User: What surface does the minibinder cover on this target, a TubC N-terminal docking domain-containing protein from Diaphorobacter?

Here is the target sequence, possibly one domain of the protein: MTAAAILETLRDAGLQLNLTSEHTIKVKPATLLNDELRTLIRSHKDELAKLLEAEIDAHERGLDVWKEQTRWRERSTSYYMHHIGCADCIAAGRGAGYGERCAAGAGLWTVYQQASAKGAGC

And here is the starting binder: QSFLEMFIERGVSEEEIGMARFYYNHRDHLRELRRSGKASKAEIRETERIVRLTRRQPLEILKQQ

The two are predicted to dock like this:
Amino acid sequence: MTAAAILETLRDAGLQLNLTSEHTIKVKPATLLNDELRTLIRSHKDELAKLLEAEIDAHERGLDVWKEQTRWRERSTSYYMHHIGCADCIAAGRGAGYGERCAAGAGLWTVYQQASAKGAGC
Amino acid sequence: QSFLEMFIERGVSEEEIGMARFYYNHRDHLRELRRSGKASKAEIRETERIVRLTRRQPLEILKQQ
Repeated sequence: MTAAAILETLRDAGLQLNLTSEHTIKVKPATLLNDELRTLIRSHKDELAKLLEAEIDAHERGLDVWKEQTRWRERSTSYYMHHIGCADCIAAGRGAGYGERCAAGAGLWTVYQQASAKGAGC
Repeated sequence: QSFLEMFIERGVSEEEIGMARFYYNHRDHLRELRRSGKASKAEIRETERIVRLTRRQPLEILKQQ
């Protein structure tokens, strides 16, 4: 039985596994543990810890990507949060022939589009 | 990526697709923040606010089928 299959089995049973800063595995809730499960976890500890560490790293990479897009995200947020409350901008977003954005929305759109083009310093 | 294909197949405008992408990116980020256990309450609340305010349009587009 692979460590990945063991981890899936434990989570399906309702157990949560967390890797501590000291590289130990904490399992909750303790009431769902029995001696068989403790032995299984203990006998595969290093492999389970490696899988949990990889999950943490992948999650943190996702958060790091989100942080790196801060300028783009701020500008898109300013545009879309205006857009959802403005009938002129909603209509304009449907395409040519539906009218123009309001002045505030046009400015926000321009700034957002510059950020979307990923030009350096834009 | 599959949700973007669904919106493209419905023939909606690129800006409507952009709104949908904005919503789904924040929804996914909210899930990551909650899973982390380390995210600040303020960041979670702001992301929840954005998700709540932006979800109507993409969900209505999907319901047209």

Expert: The site is mostly helical. It includes the target's aromatic W72, Y79, Y80, H83, W109 and Y112, nonpolar M81, I84 and I90, small S76, T77 and G93, and basic R73, R94 and R101. Every structure here, and every effect on binding, is predicted by computer rather than measured. The starting binder has no reliable placement on the target.

User: What does the binder mutant F22Q+H29F+L53H do?

Expert: It ranks worse than the start. It makes F22 in helix 2 and L53 in helix 3 more polar, and H29 in helix 2 more hydrophobic. Neither design docks convincingly, so there are no contacts to compare, and no single replacement can be blamed.

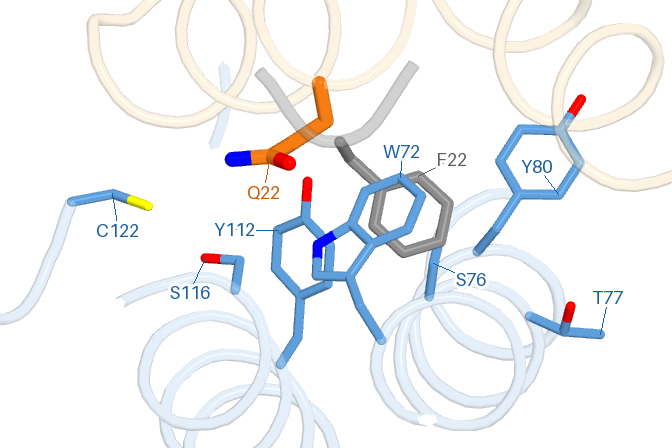
F22Q near target W72, S76, T77 and Y80, with the old side chain gray, the new one orange and target residues blue. Throughout, dashed lines are the polar contacts of just the one model drawn; only those that persist from model to model count as bonds in the text.

User: What about I50L, in helix 3?

Expert: That is predicted to be harmful. Leucine is the same size as isoleucine but branches farther from the backbone, so shape may matter here. With both placements uncertain, contacts cannot confirm it.

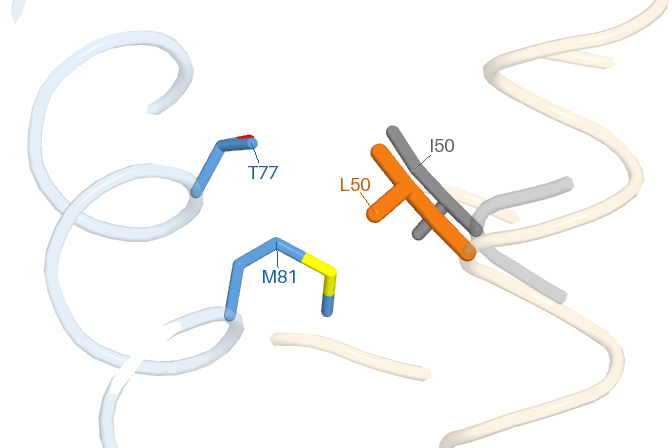
I50L beside target T77 and M81.

User: And F22W+E32M+R49H?

Expert: Computed binding goes down. The mutant enlarges an aromatic ring and removes an acid in helix 2, and replaces an arginine in helix 3. It still finds no dependable position, leaving the cause open.

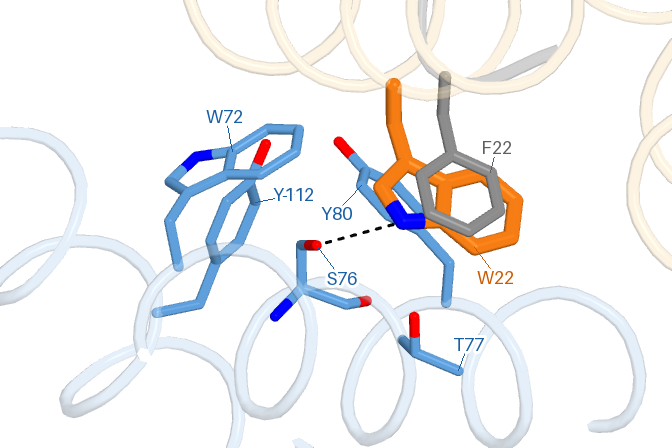
F22W with target W72, S76, T77, Y80 and Y112.

User: How does E15A+H29N+L53I fare?

Expert: It also ranks worse, so the start remains the current lead. Helix 2 loses a carboxylate and an imidazole ring, and helix 3 gains a beta-branched residue. There is again no trustworthy interface to explain the result.

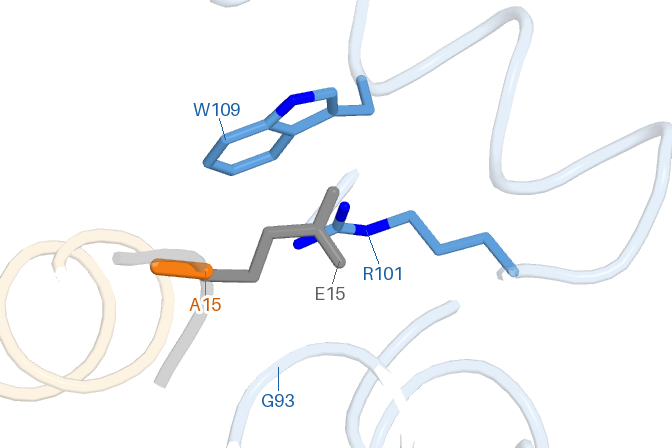
E15A near target G93, R101 and W109, with the old binder laid onto the new pose.

User: What happens with P58L, in helix 3?

Expert: The modelled interaction gets stronger, and this mutant becomes the current lead. The binder now has a credible placement, although L58 itself makes no consistent contact with the target. Proline lacks a backbone amide hydrogen and often disturbs helices, so leucine may help indirectly by steadying helix 3.

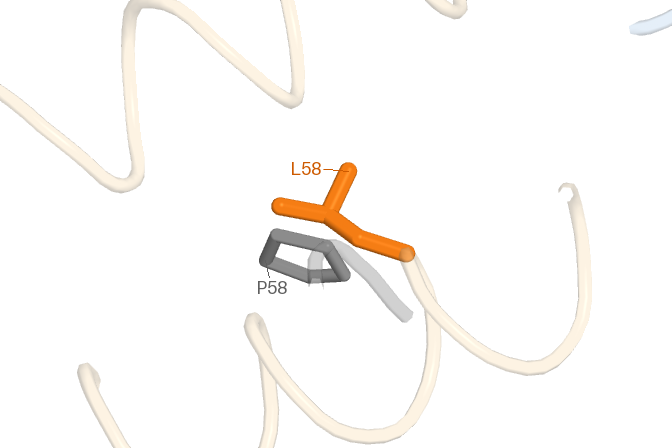
P58L, with no target residue close enough to be drawn.

User: With L58 in place, what does E15F do in helix 2?

Expert: It is expected to reduce affinity. In the current lead, E15 hydrogen-bonds to target Y79 and H83, lies against Y79, G93 and W109, and forms a salt bridge with R101. Phenylalanine cannot supply those polar bonds, which probably explains why the placement becomes uncertain despite the aromatic surroundings.

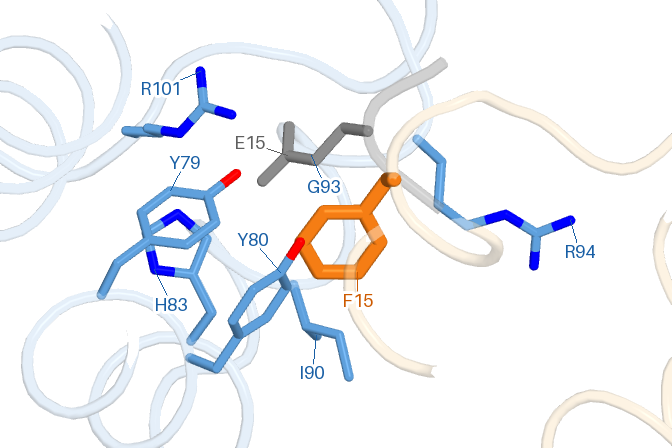
E15F among target Y79, Y80, H83, G93 and R101.

User: And R35K, farther along that helix?

Expert: This one is predicted to be harmless, with no real gain, so it is not kept. R35 rests against target H59, whereas lysine finds no regular partner. That contact seems to contribute little.

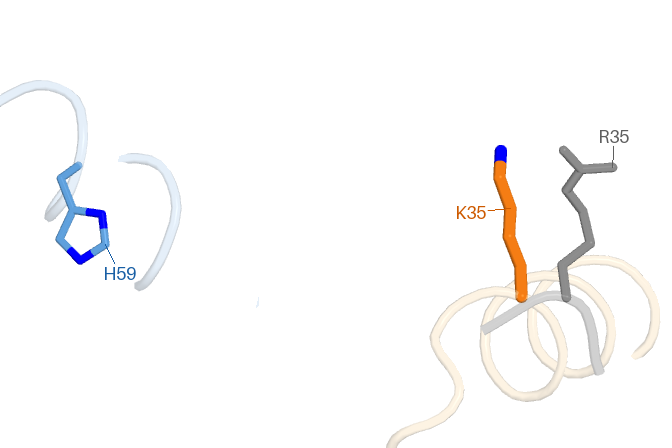
R35K beside target H59.

User: What about E15K?

Expert: Computed binding goes down, and the binder's position is no longer well defined. Lysine puts a positive charge where glutamate pairs with target R101, and it cannot accept hydrogen bonds from Y79 or H83. Together with E15F, this suggests that the pocket favors an acid.

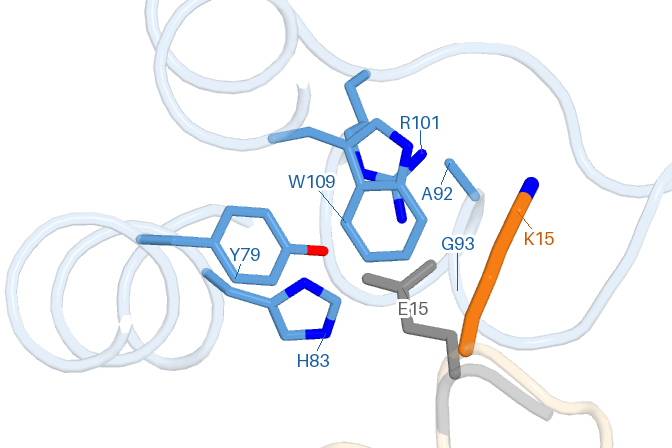
E15K with target Y79, H83, G93, R101 and W109.

User: What does E32T do in helix 2?

Expert: It ranks about level with the current lead, which stays. E32 touches target H59 and hydrogen-bonds to it through both side chain and backbone, while the shorter threonine has no lasting contact. Binder E16 also leaves target G93, and binder H29 leaves target W66. As with R35K, the hold on H59 looks dispensable.

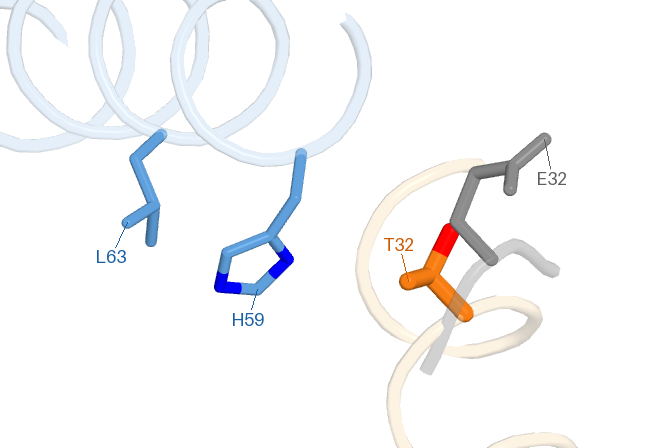
E32T near target H59 and L63.

User: How about F22R+R31M+K38L?

Expert: The modelled interaction gets far weaker, and no reliable placement remains. F22 in the current lead nestles against target S76, T77 and Y80. R31, also in helix 2, has no regular partner, and K38, in a loop, forms a salt bridge with target E60. Putting a charge in the place of that ring could be costly, as could losing the salt bridge, but the effects cannot be separated.

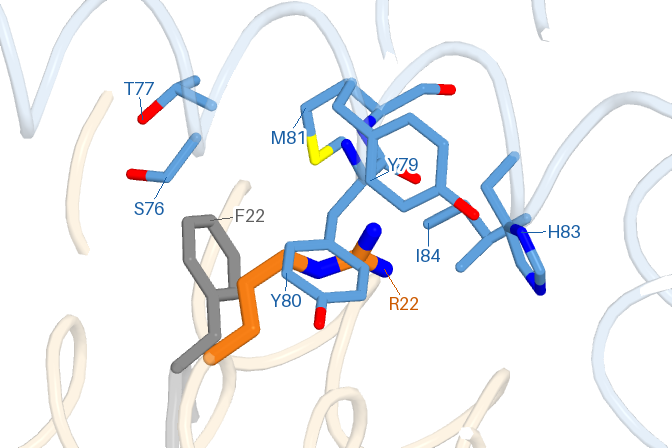
F22R near target S76, T77 and Y80, with the mutant laid onto the earlier design's pose.

User: What does H26V do in helix 2?

Expert: It is predicted to be helpful and is carried forward. H26 leans on target W66, while valine makes no persistent contact. Binder H29 moves from W66 to target R73, binder M19 loses touch with target H83, and binder E32 loses its hydrogen bond to H59. A smaller side chain may let the helix settle differently, though the contacts alone do not explain the gain.

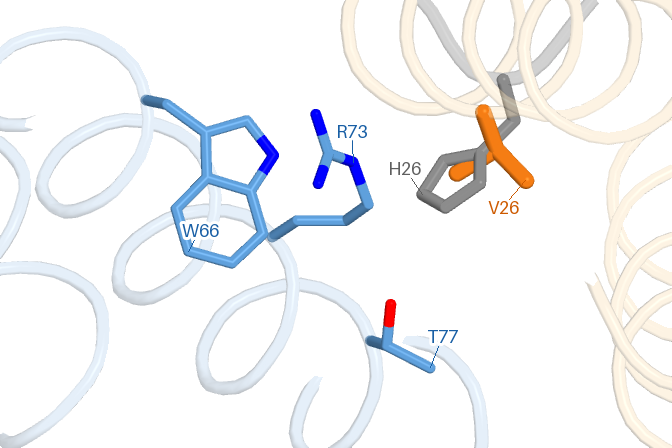
H26V with target W66, R73 and T77.

User: And E15D?

Expert: Computed binding is essentially unchanged, so the current lead keeps E15. Like glutamate, aspartate hydrogen-bonds to target Y79, sits against G93 and W109, and pairs with R101. It also adds a backbone hydrogen bond to Y80. The carboxylate appears to matter more than the exact side-chain length.

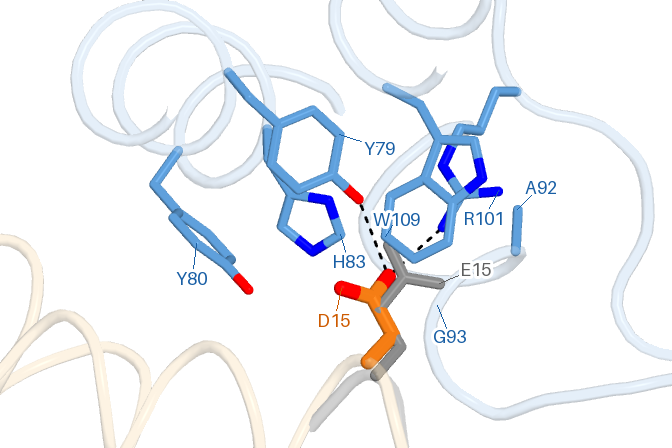
E15D among target Y79, Y80, G93, R101 and W109.

User: What about G18D, a turn along helix 2?

Expert: This replacement is expected to enhance affinity, and it joins the current lead. Glycine offers only a backbone hydrogen bond to target Y80. Aspartate hydrogen-bonds to both Y80 and Y112 and lies against Y112. Tyrosine hydroxyls are good donors to a carboxylate, a likely reason for the gain. Binder M19 also shifts from target I84 to H83, while binder L53 picks up I84.

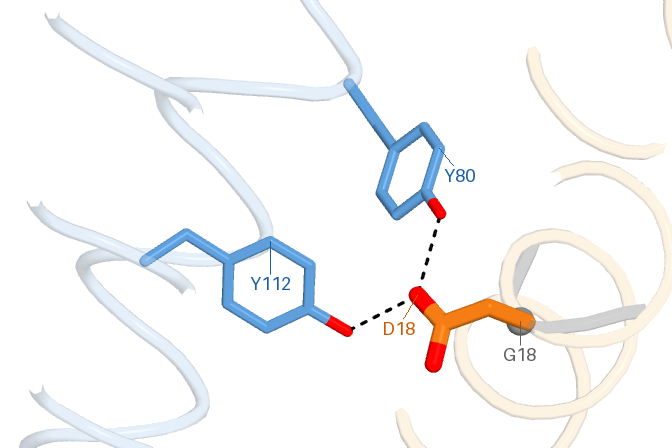
G18D with target Y80 and Y112.

User: What does Q57M do in helix 3?

Expert: The mutant ranks worse and is set aside. Glutamine and methionine both rest against target I84 and I90. A nonpolar side chain might seem suited to these isoleucines, but it gains no new partner, and the contacts do not account for the drop.

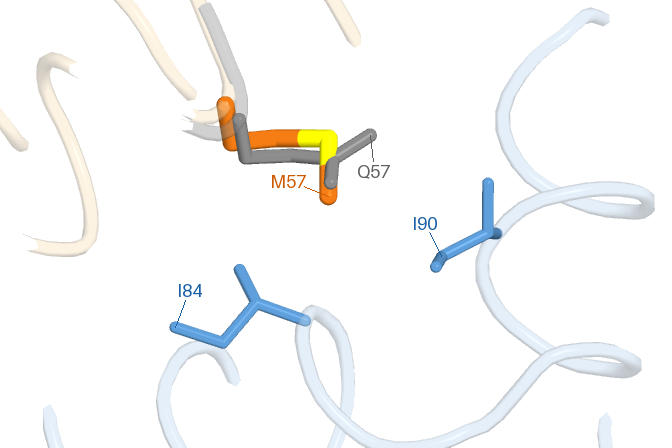
Q57M beside target I84 and I90.

User: And V26N?

Expert: It is predicted to be neutral, so valine stays. In the current lead V26 only grazes target T77, and asparagine just brushes R73. Both are smaller than the original histidine, which fits the idea that size matters more here than polarity.

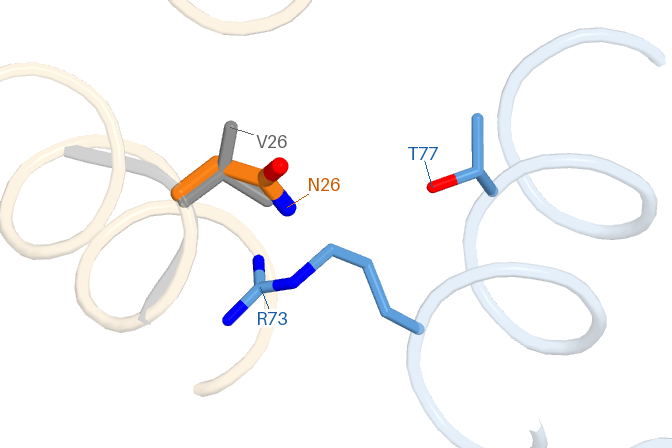
V26N near target R73 and T77, with the old binder laid onto the new pose.

User: How does E16R+V26N+Q57M fare?

Expert: Computed binding goes up, and all three replacements enter the current lead. E16, in helix 2, lies against target R94, whereas R16 hydrogen-bonds to H83 and the backbone of I90 and rests on G93. Where V26 skims T77, N26 now hydrogen-bonds to target R73, as does binder N25. M57 keeps glutamine's partners, I84 and I90.

Arginine's long reach and hydrogen-bond donors make it a plausible contributor, given that V26N alone ranks level and Q57M alone ranks worse. But E16R is not tested by itself, and the gain may depend on the combination.

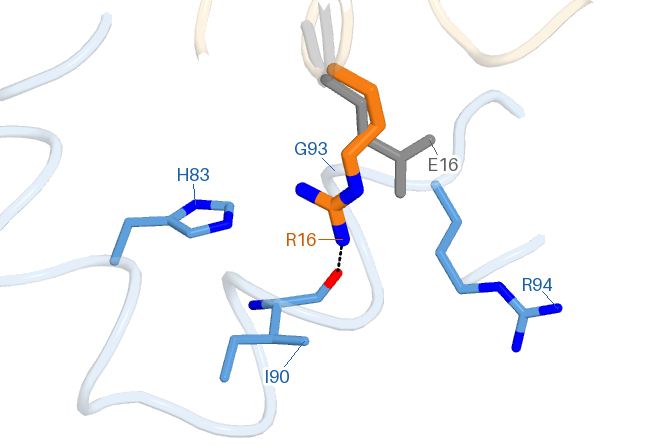
E16R with target H83, I90, G93 and R94.

User: What happens with E15Y+D18V+M19I, all in helix 2?

Expert: The mutant is expected to reduce affinity sharply, and it no longer docks convincingly. In the current lead, E15 bonds to target Y79, H83 and R101, and D18 to Y80 and Y112. M19 lies against Y80 and H83, with a backbone hydrogen bond to Y80. Losing both carboxylates is a likely cause, though the stiffer, branched isoleucine may contribute too.

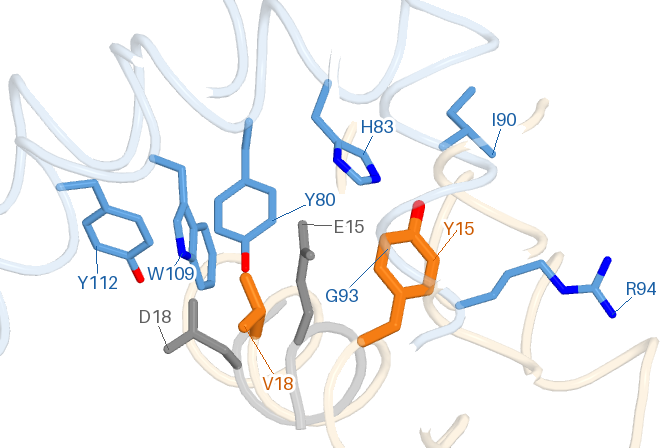
E15Y and D18V near target Y80, H83, W109 and Y112, with the mutant laid onto the earlier design's pose.

User: And T54R, in helix 3?

Expert: It ranks far worse. T54 makes only glancing contact with target M81, yet with arginine the whole placement becomes doubtful. There may be too little room for a long, charged side chain beside that nonpolar residue. A position with little contact is not necessarily free to change.

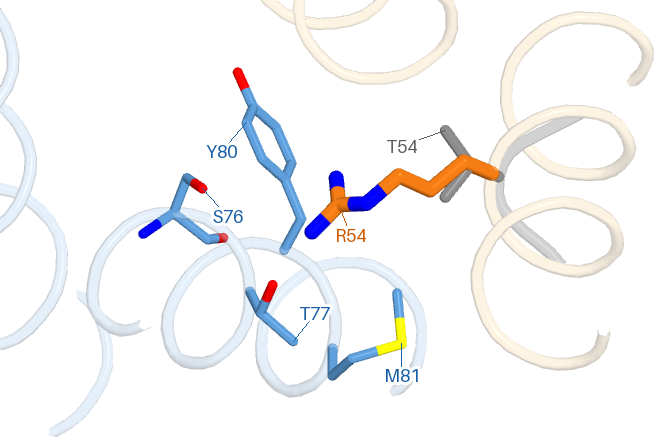
T54R near target T77, Y80 and M81, with the mutant laid onto the earlier design's pose.

User: Which design is best overall?

Expert: The one carrying E16R+G18D+H26N+Q57M+P58L relative to the start. It ranks far better than the starting binder, and its interface is predicted with confidence.

Its sequence is: QSFLEMFIERGVSEERIDMARFYYNNRDHLRELRRSGKASKAEIRETERIVRLTRRMLLEILKQQ

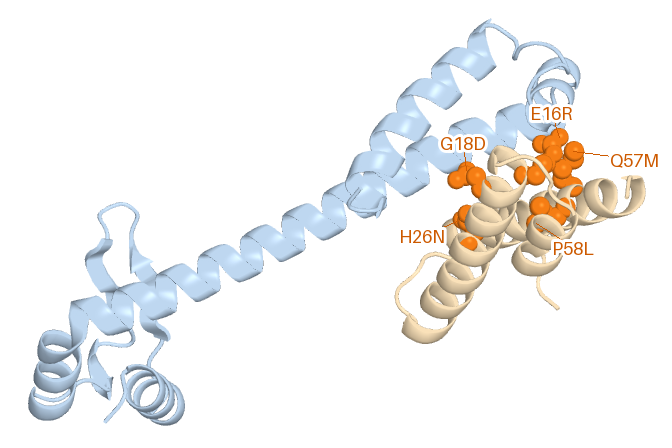
The final complex, with the target pale blue, the binder pale orange and the side chains that differ from the start as orange spheres.

User: So what does this target want from a binder?

Expert: The predictions favor an interface built around binder helix 2. The clearest preferences are an acid at 15, either glutamate or aspartate, facing target Y79 and R101, and aspartate at 18 for target Y80 and Y112. Binder F22 covers S76, T77 and Y80, M19 lies against Y80 and H83, and R16 reaches H83 and the I90 backbone, although none of these three is tested alone. Binder N25, N26 and H29 gather around target R73, and position 26 does better with valine or asparagine than with histidine. At the other end, binder S13 hydrogen-bonds to the backbone of target G93.

Helix 3 supplies nonpolar contacts, with I50 against target T77 and M81, L53 against I84, and M57 against I84 and I90, though methionine is favored there only in combination. Leucine is preferred to proline at 58, probably for the helix's sake. The models argue against phenylalanine or lysine at 15, arginine at 54 and, less certainly, leucine at 50, while contacts with target H59 appear optional.